The target was a type II toxin-antitoxin system toxin of the PemK/MazF family, from Bacteroidota; the sequence used may represent one domain of the protein.

Target sequence: MALYQQGDIVAVLFPFTDISQSKKRPAIVISNDLVNQTGDYLLIQITSQVKTDHLSIAIDQSDFIGSPLPLRSFVRIHKIFLLNESLISNRVTSLKPVFLTSLTTQLQKLIS

Starting nanobody (VHH) binder: EVQLVESGGGLVQAGGSLRLSCVASGIGANIDDMAWYRQPPGNERDWVATILPYSTYYADSVKGRFTVSRDNAKNTLYLQMNSLEPEDTATYYCWDINWMIWGQGTLVTVSS

Backbone model:
């Protein structure tokens, strides 16, 4: 079985924009088992920063299965990236399937 | 690696007060960006409070009763809990936002 599942929020060792070597970032696993079984994951960025470009989806506290994140959070729907499991440190929490369905519907609109 | 240890839990009567502590240790440890969560028996972990260098946030259910603070000299985070109710019964955890790790938890039981 894959280590992580679609809808998991995972902590990633992610050097994209920050040289602060101690920080981790939350990200959502958006790929299904077809991808996840390889040990690679398609992920999407989460930020606590409010953006005005209409490419953010708010995550409400009711959207979590388990612990909510400690800060008001937004999905950056265009910030999709691939990482191998070796750069994912752990699962933090998970999102409800209904939120994932809404999110994936929005993602499809970006490439159709 | 950073380690978090909670303490100060125990049995307290409704209306009482209790102060929890969370000590951060290890290379790179600090208490700048921290959160408190709690897990009631048989339930998921709920967010309680977040403390950042210049801001503090509370869940609606604890506003006015709970206060988060820190002592940088002791590398210690505190949760002052006043006017406790039986519904506050839970295992309380601190969370390091930058390292995305939990402490081991400390049990608080509020009797009627």
């Amino acid at each position: 079985m894959a280590l992580y599942q679609q809808g998991d929020i995972v902590a990633v060792l992610f050097p994209f924009t920050d040289i602060s070597q101690s920080k981790k970032r939350p990200a959502i696993v958006i790929s299904n088992d077809l991808v996840n079984q390889t040990g690679d994951y398609l992920l999407i960025q989460i930020t606590s920063q409010v953006k005005t470009d209409h490419l953010s989806i708010a995550i409400d506290q009711s959207d979590f299965i388990g612990s909510p994140l400690p800060l008001r959070s937004f999905v950056r729907i265009h910030k999709i990236f691939l990482l191998n499991e070796s750069l994912i440190s752990n699962r933090v929490t998970s999102l409800k399937p209904v939120f994932l369905t809404s999110l994936t519907t929005q993602l499809q609109k970006l490439i159709s | 690696e950073v380690q978090l240890v909670e303490s100060g839990g125990g049995l307290v009567q409704a209306g009482g007060s209790l102060r929890l502590s969370c000590v951060a240790s290890g290379i790179g440890a600090n208490i700048d960006d921290m959160a408190w969560y709690r897990q009631p028996p048989g339930n998921e972990r709920d967010w309680v409070a977040t403390i950042l260098p210049y801001s503090t946030y509370y869940a609606d259910s604890v506003k006015g009763r709970f206060t988060v603070s820190r002592d940088n000299a002791k590398n210690t985070l505190y949760l002052q809990m006043n006017s406790l109710e039986p519904e506050d019964t839970a295992t309380y955890y601190c969370w390091d936002i930058n390292w995305m790790i939990w402490g081991q938890g400390t049990l608080v039981t509020v009797s009627s």

The site consisted mainly of two target loops, one around Lys23 and the other running from Gly66 to Leu71, together with the strand residues Ala11, Arg25, Pro26 and Val92. Residues were numbered sequentially along each chain, without an antibody numbering scheme. All structures were modeled, and every statement about binding is a computed prediction rather than a measurement. Each mutant was built from and compared with the best design so far, termed the incumbent.

When p.Ala35Leu/p.Tyr57Phe was modeled, the complex was strongly destabilized. In the starting binder, CDR1 Ala35 grazed target Pro70, and CDR2 Tyr57 made no steady contact. The mutant could not be placed reliably on the target. Leucine may have been too large for the space beside Pro70, although the two substitutions were not separated.

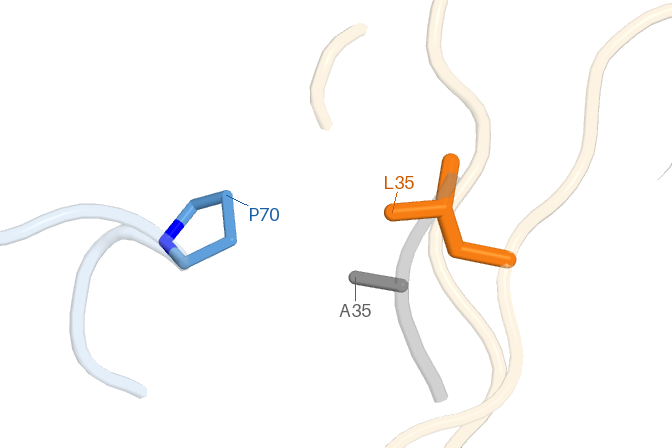
Binder p.Ala35Leu beside target Pro70, with the old side chain in gray, the new one in orange and target residues in blue. Each close-up shows one of several predicted models, with close polar atoms joined by dashes; the discussion ignores those that don't recur across predictions.

Predicted binding strength for p.Asp33Arg was higher than for the incumbent, which it replaced. CDR1 Asp33 had no steady contact, whereas the longer, positively charged arginine just reached target Leu71. Binder Trp99 also gained packing against target Gln21 and Lys23, while framework Trp47 lost its contact with target Pro68. So light a touch on Leu71 hardly explained the gain, which may have been indirect.

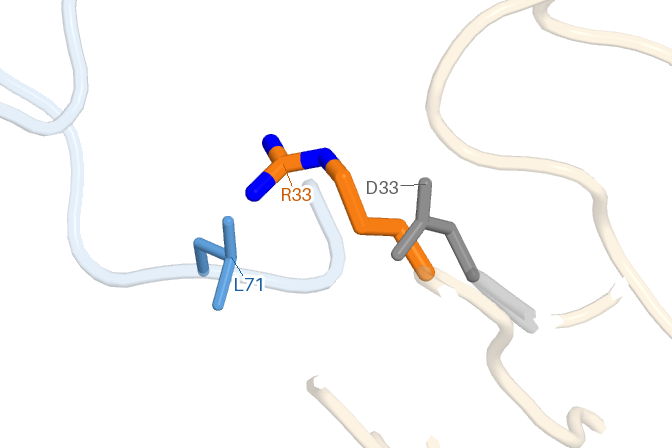
Binder p.Asp33Arg near target Leu71.

With p.Arg33Lys/p.Met100Ile, engagement of the target was predicted to be severely impaired. Lys33 kept the positive charge but no longer reached target Leu71. CDR3 Met100 had lain against target Ala11, Lys24, Arg25, Pro26 and Val92, and isoleucine retained all of these except Val92. The shorter, β-branched side chain may have filled this patch less well than flexible methionine, but either substitution could have been responsible.

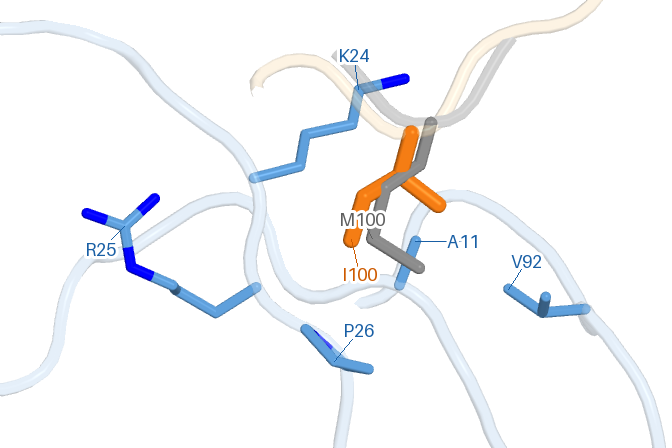
Binder p.Met100Ile among target Ala11, Lys24, Arg25, Pro26 and Val92.

Given p.Leu52Tyr/p.Met100Ile, expected binding was greatly diminished, and no dependable pose emerged. CDR2 Leu52 had formed an aliphatic contact with target Leu71, which a broad phenolic ring might not reproduce. Ile100 again accompanied a large loss, though again with a second change.

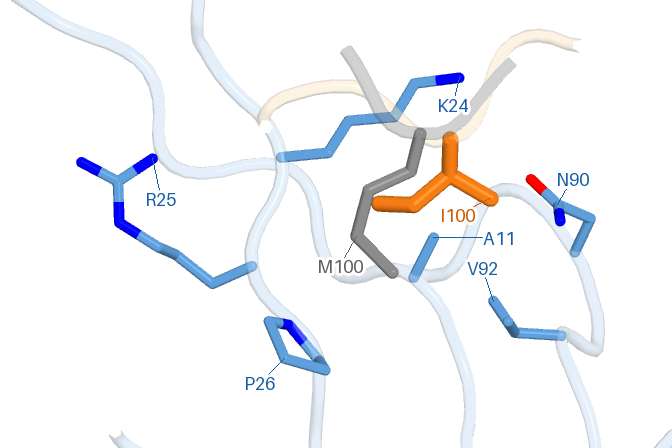
Binder p.Met100Ile, superposed on the earlier design's pose, with target Ala11, Lys24, Arg25, Pro26, Asn90 and Val92.

Modeling p.Asn98Asp/p.Trp99Arg left the stability of the complex essentially unaffected, and the incumbent was retained. In CDR3, Asp98 preserved both the packing of Asn98 on target Lys23 and its main-chain hydrogen bond with target Lys24. Arg99 gave up the tryptophan's packing on target Gln21, Ser22 and Lys23, but hydrogen-bonded to Lys24 through its backbone. Both changes may have been neutral, or a gain may have offset a loss.

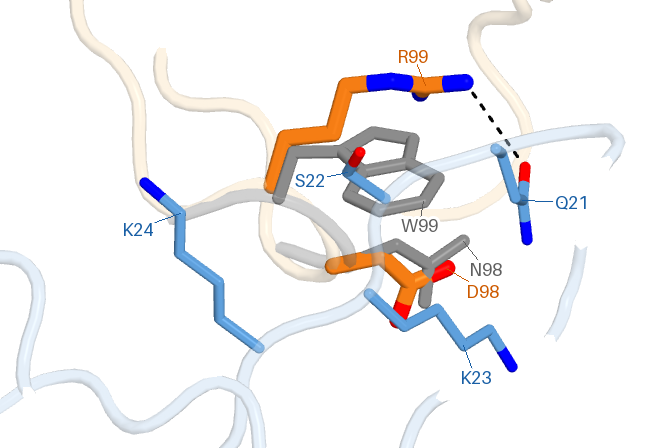
Binder p.Asn98Asp/p.Trp99Arg alongside target Gln21, Ser22, Lys23 and Lys24.

The p.Ile27Leu/p.Ala35Leu mutant had a far lower predicted binding strength than the incumbent, and its position on the target was uncertain. Both CDR1 residues had made only glancing contacts, Ile27 with target Gln21 and Ala35 with target Pro70. The recurrence of Leu35 was consistent with limited room there, without proving it.

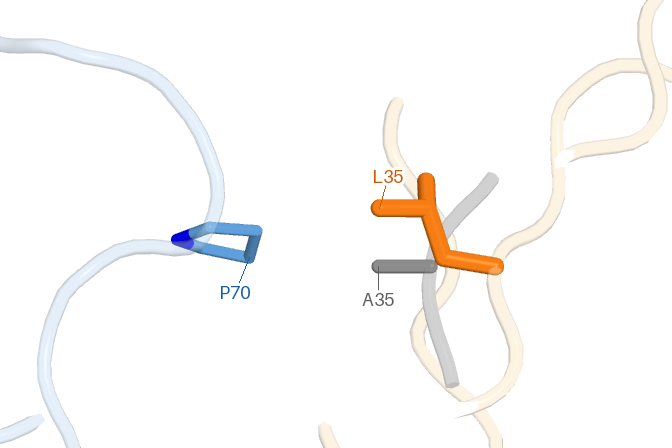
Binder p.Ala35Leu next to target Pro70.

On introduction of p.Leu52Phe, modeled engagement was sharply impaired. Binder Leu52 had rested on target Leu71, whereas the mutant yielded no credible arrangement. Because this lone substitution preserved hydrophobicity, the size or flat shape of the ring was the likely difficulty.

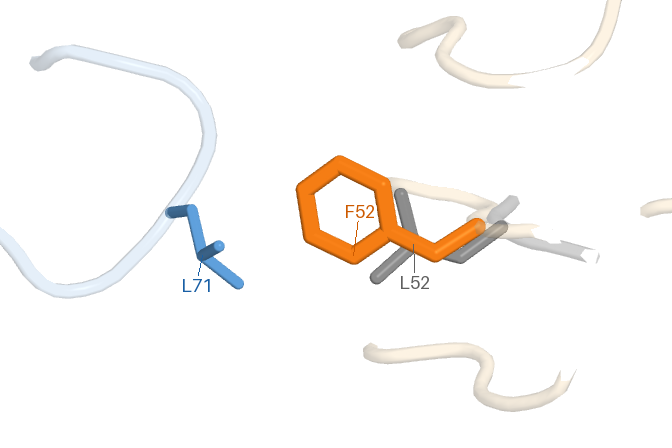
Binder p.Leu52Phe beside target Leu71.

For p.Asn98Trp, the model anticipated much weaker binding and did not settle on a pose. Binder Asn98 had lain against target Lys23 while pairing with the Lys24 backbone. Tryptophan could in principle make the same main-chain bond, so its bulky indole probably did not fit beside this loop.

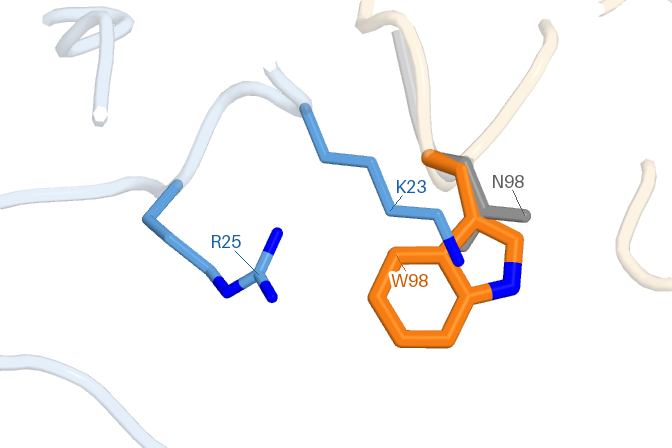
Binder p.Asn98Trp, superposed on the earlier design's pose, with target Lys23 and Arg25.

When p.Thr50Tyr/p.Met100Gln was modeled, the complex was heavily destabilized and lacked a well-defined geometry. CDR2 Thr50 had hydrogen-bonded to the backbone of target Pro70 and packed on Leu71; a tyrosine hydroxyl would lie much farther out. Gln100 brought a polar amide to the partly nonpolar patch formerly covered by methionine. Either change could have accounted for the loss.

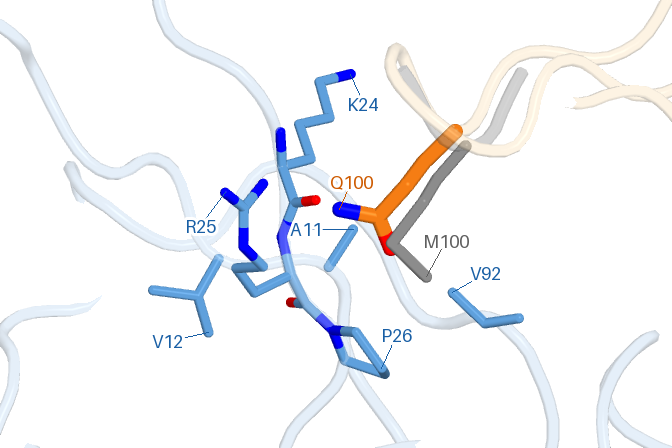
Binder p.Met100Gln, superposed on the earlier design's pose, with target Ala11, Val12, Lys24, Arg25, Pro26 and Val92.

Binding strength for p.Ile31Val/p.Trp99His was computed to be far below that of the incumbent, with no trustworthy placement. CDR1 Ile31 had no steady target contact but might have supported its own loop. Histidine offered less surface than Trp99 for target Gln21, Ser22 and Lys23, yet that packing had been lost without net penalty in the Arg99 mutant. The contacts therefore left this result unexplained.

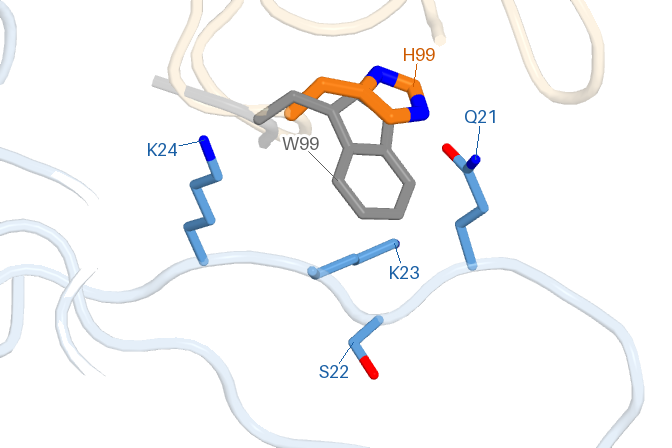
Binder p.Trp99His, superposed on the earlier design's pose, with target Gln21, Ser22, Lys23 and Lys24.

Once the binder carried p.Leu52Glu/p.Ile97Thr, its predicted engagement was badly impaired, and the binding mode was unresolved. Leu52 and CDR3 Ile97 had covered target Leu71 and Pro70, respectively. A carboxylate and a smaller, hydroxyl-bearing side chain were plausibly poor partners for these nonpolar residues, although their separate effects were unknown.

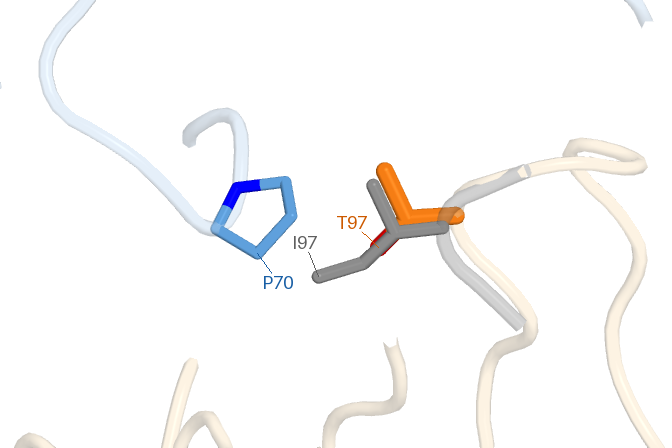
Binder p.Ile97Thr near target Pro70.

Given p.Leu52Phe/p.Asn98Val, expected binding fell steeply, and no reliable complex was obtained. The original residues had contacted target Leu71 and the Lys23–Lys24 segment, respectively. Since Phe52 alone had produced a large loss, little could be inferred about Val98.

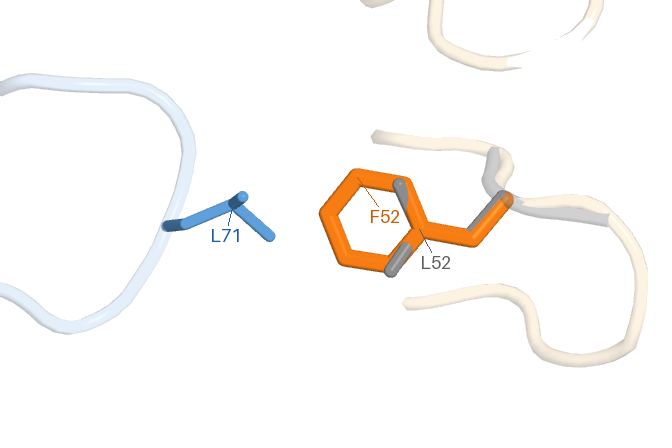
Binder p.Leu52Phe, superposed on the earlier design's pose, with target Leu71.

In the model of p.Thr50Phe/p.Trp99Glu, the complex was greatly destabilized and its arrangement indeterminate. Phenylalanine lacked the hydroxyl with which Thr50 could bond to the target Pro70 backbone, and glutamate removed the ring that had lain along target Gln21 to Lys23. Neither effect was isolated.

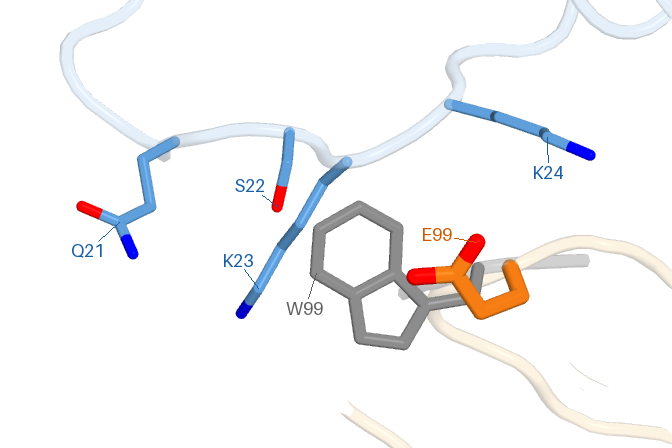
Binder p.Trp99Glu alongside target Gln21, Ser22, Lys23 and Lys24.

Predicted binding strength for p.Ile97Leu/p.Trp99Tyr exceeded that of the incumbent, so both substitutions were carried forward with Arg33. Leu97 kept the contact with target Pro70 and added Leu71, which binder Tyr57 now also touched. Tyr99 packed on target Gln21 and Ser22, though not Lys23, and its backbone hydrogen-bonded to Lys24. Fuller coverage of Leu71 or a better-fitting ring at binder position 99 may have contributed.

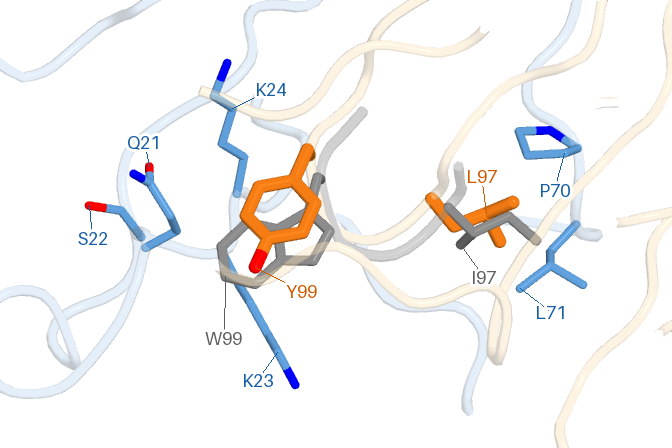
Binder p.Ile97Leu/p.Trp99Tyr with target Gln21, Ser22, Lys23, Lys24, Pro70 and Leu71.

With p.Asn98Glu/p.Tyr99Asp, engagement was predicted to be impaired. Both backbone hydrogen bonds to target Lys24 survived, but Glu98 no longer packed on Lys23, Asp99 lost the tyrosine's contacts with Gln21 and Ser22, and binder Met100 parted from target Val92. Adding negative charge beside this basic loop apparently did not compensate for the lost packing.

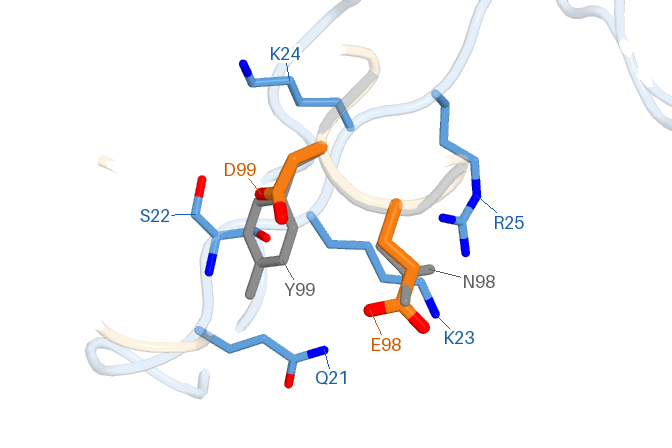
Binder p.Asn98Glu/p.Tyr99Asp alongside target Gln21, Ser22, Lys23, Lys24 and Arg25.

Given p.Leu97Ile/p.Asn98Asp, the model expected improved binding, and this mutant became the incumbent. The restored Ile97 contacted both target Pro70 and Leu71, as leucine had, while binder Tyr57 lost its contact with Leu71. Asp98 kept the packing on target Lys23 and the main-chain bond with Lys24. The contacts did not account for the gain. An asparagine-sized carboxylate may have complemented the nearby positive charges, but Asp98 was never tested alone.

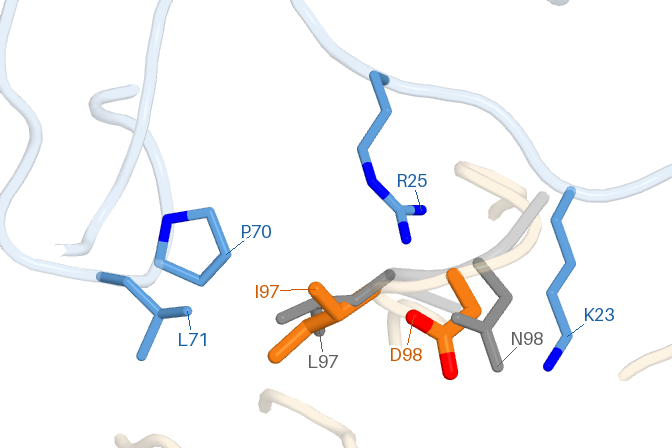
Binder p.Leu97Ile/p.Asn98Asp with target Lys23, Arg25, Pro70 and Leu71.

This design was the best overall and differed from the starting nanobody by p.Asp33Arg/p.Asn98Asp/p.Trp99Tyr. Its predicted binding was far better than at the start, although the modeled interface carried only moderate confidence.

Final binder sequence: EVQLVESGGGLVQAGGSLRLSCVASGIGANIDRMAWYRQPPGNERDWVATILPYSTYYADSVKGRFTVSRDNAKNTLYLQMNSLEPEDTATYYCWDIDYMIWGQGTLVTVSS

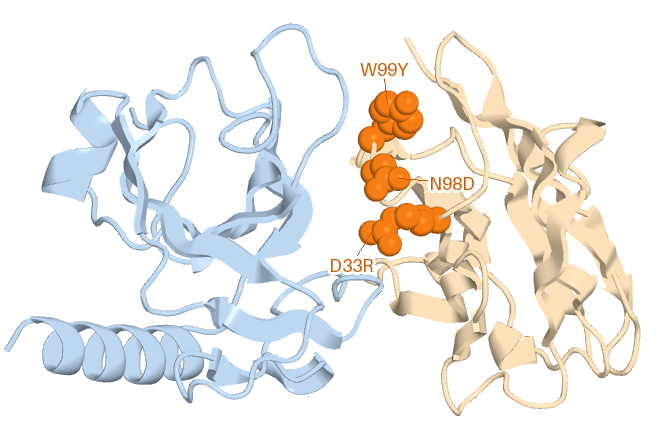
The whole final complex, with the target in pale blue, the binder in pale orange and side chains differing from the start as orange spheres.

Taken together, the predictions favored a closely fitted, mostly nonpolar surface around target Pro70 and Leu71. The binder supplied Leu52, isoleucine or leucine at position 97, and Thr50, whose small polar side chain suited a hydrogen bond to the Pro70 backbone. Binder Tyr37, Trp47 and Trp95 also packed on Pro70, and Glu44 and Arg45 met target Gly66 and Ser67, but these five positions were not varied. At the basic target loop, the predictions favored backbone hydrogen bonds to Lys24 from a compact aspartate or asparagine at binder position 98 and from position 99, where the best design had tyrosine. Met100 bridged this loop and target Ala11, Pro26 and Val92, and at the periphery arginine was preferred to aspartate at binder position 33.

The changes most clearly to be avoided, each predicted to be damaging on its own, were phenylalanine at binder position 52 and tryptophan at 98. On the weaker evidence of paired substitutions, the predictions also disfavored leucine at binder position 35, aromatic rings at 50, tyrosine or glutamate at 52, threonine at 97, histidine or acidic residues at 99, and replacement of Met100 by isoleucine or glutamine.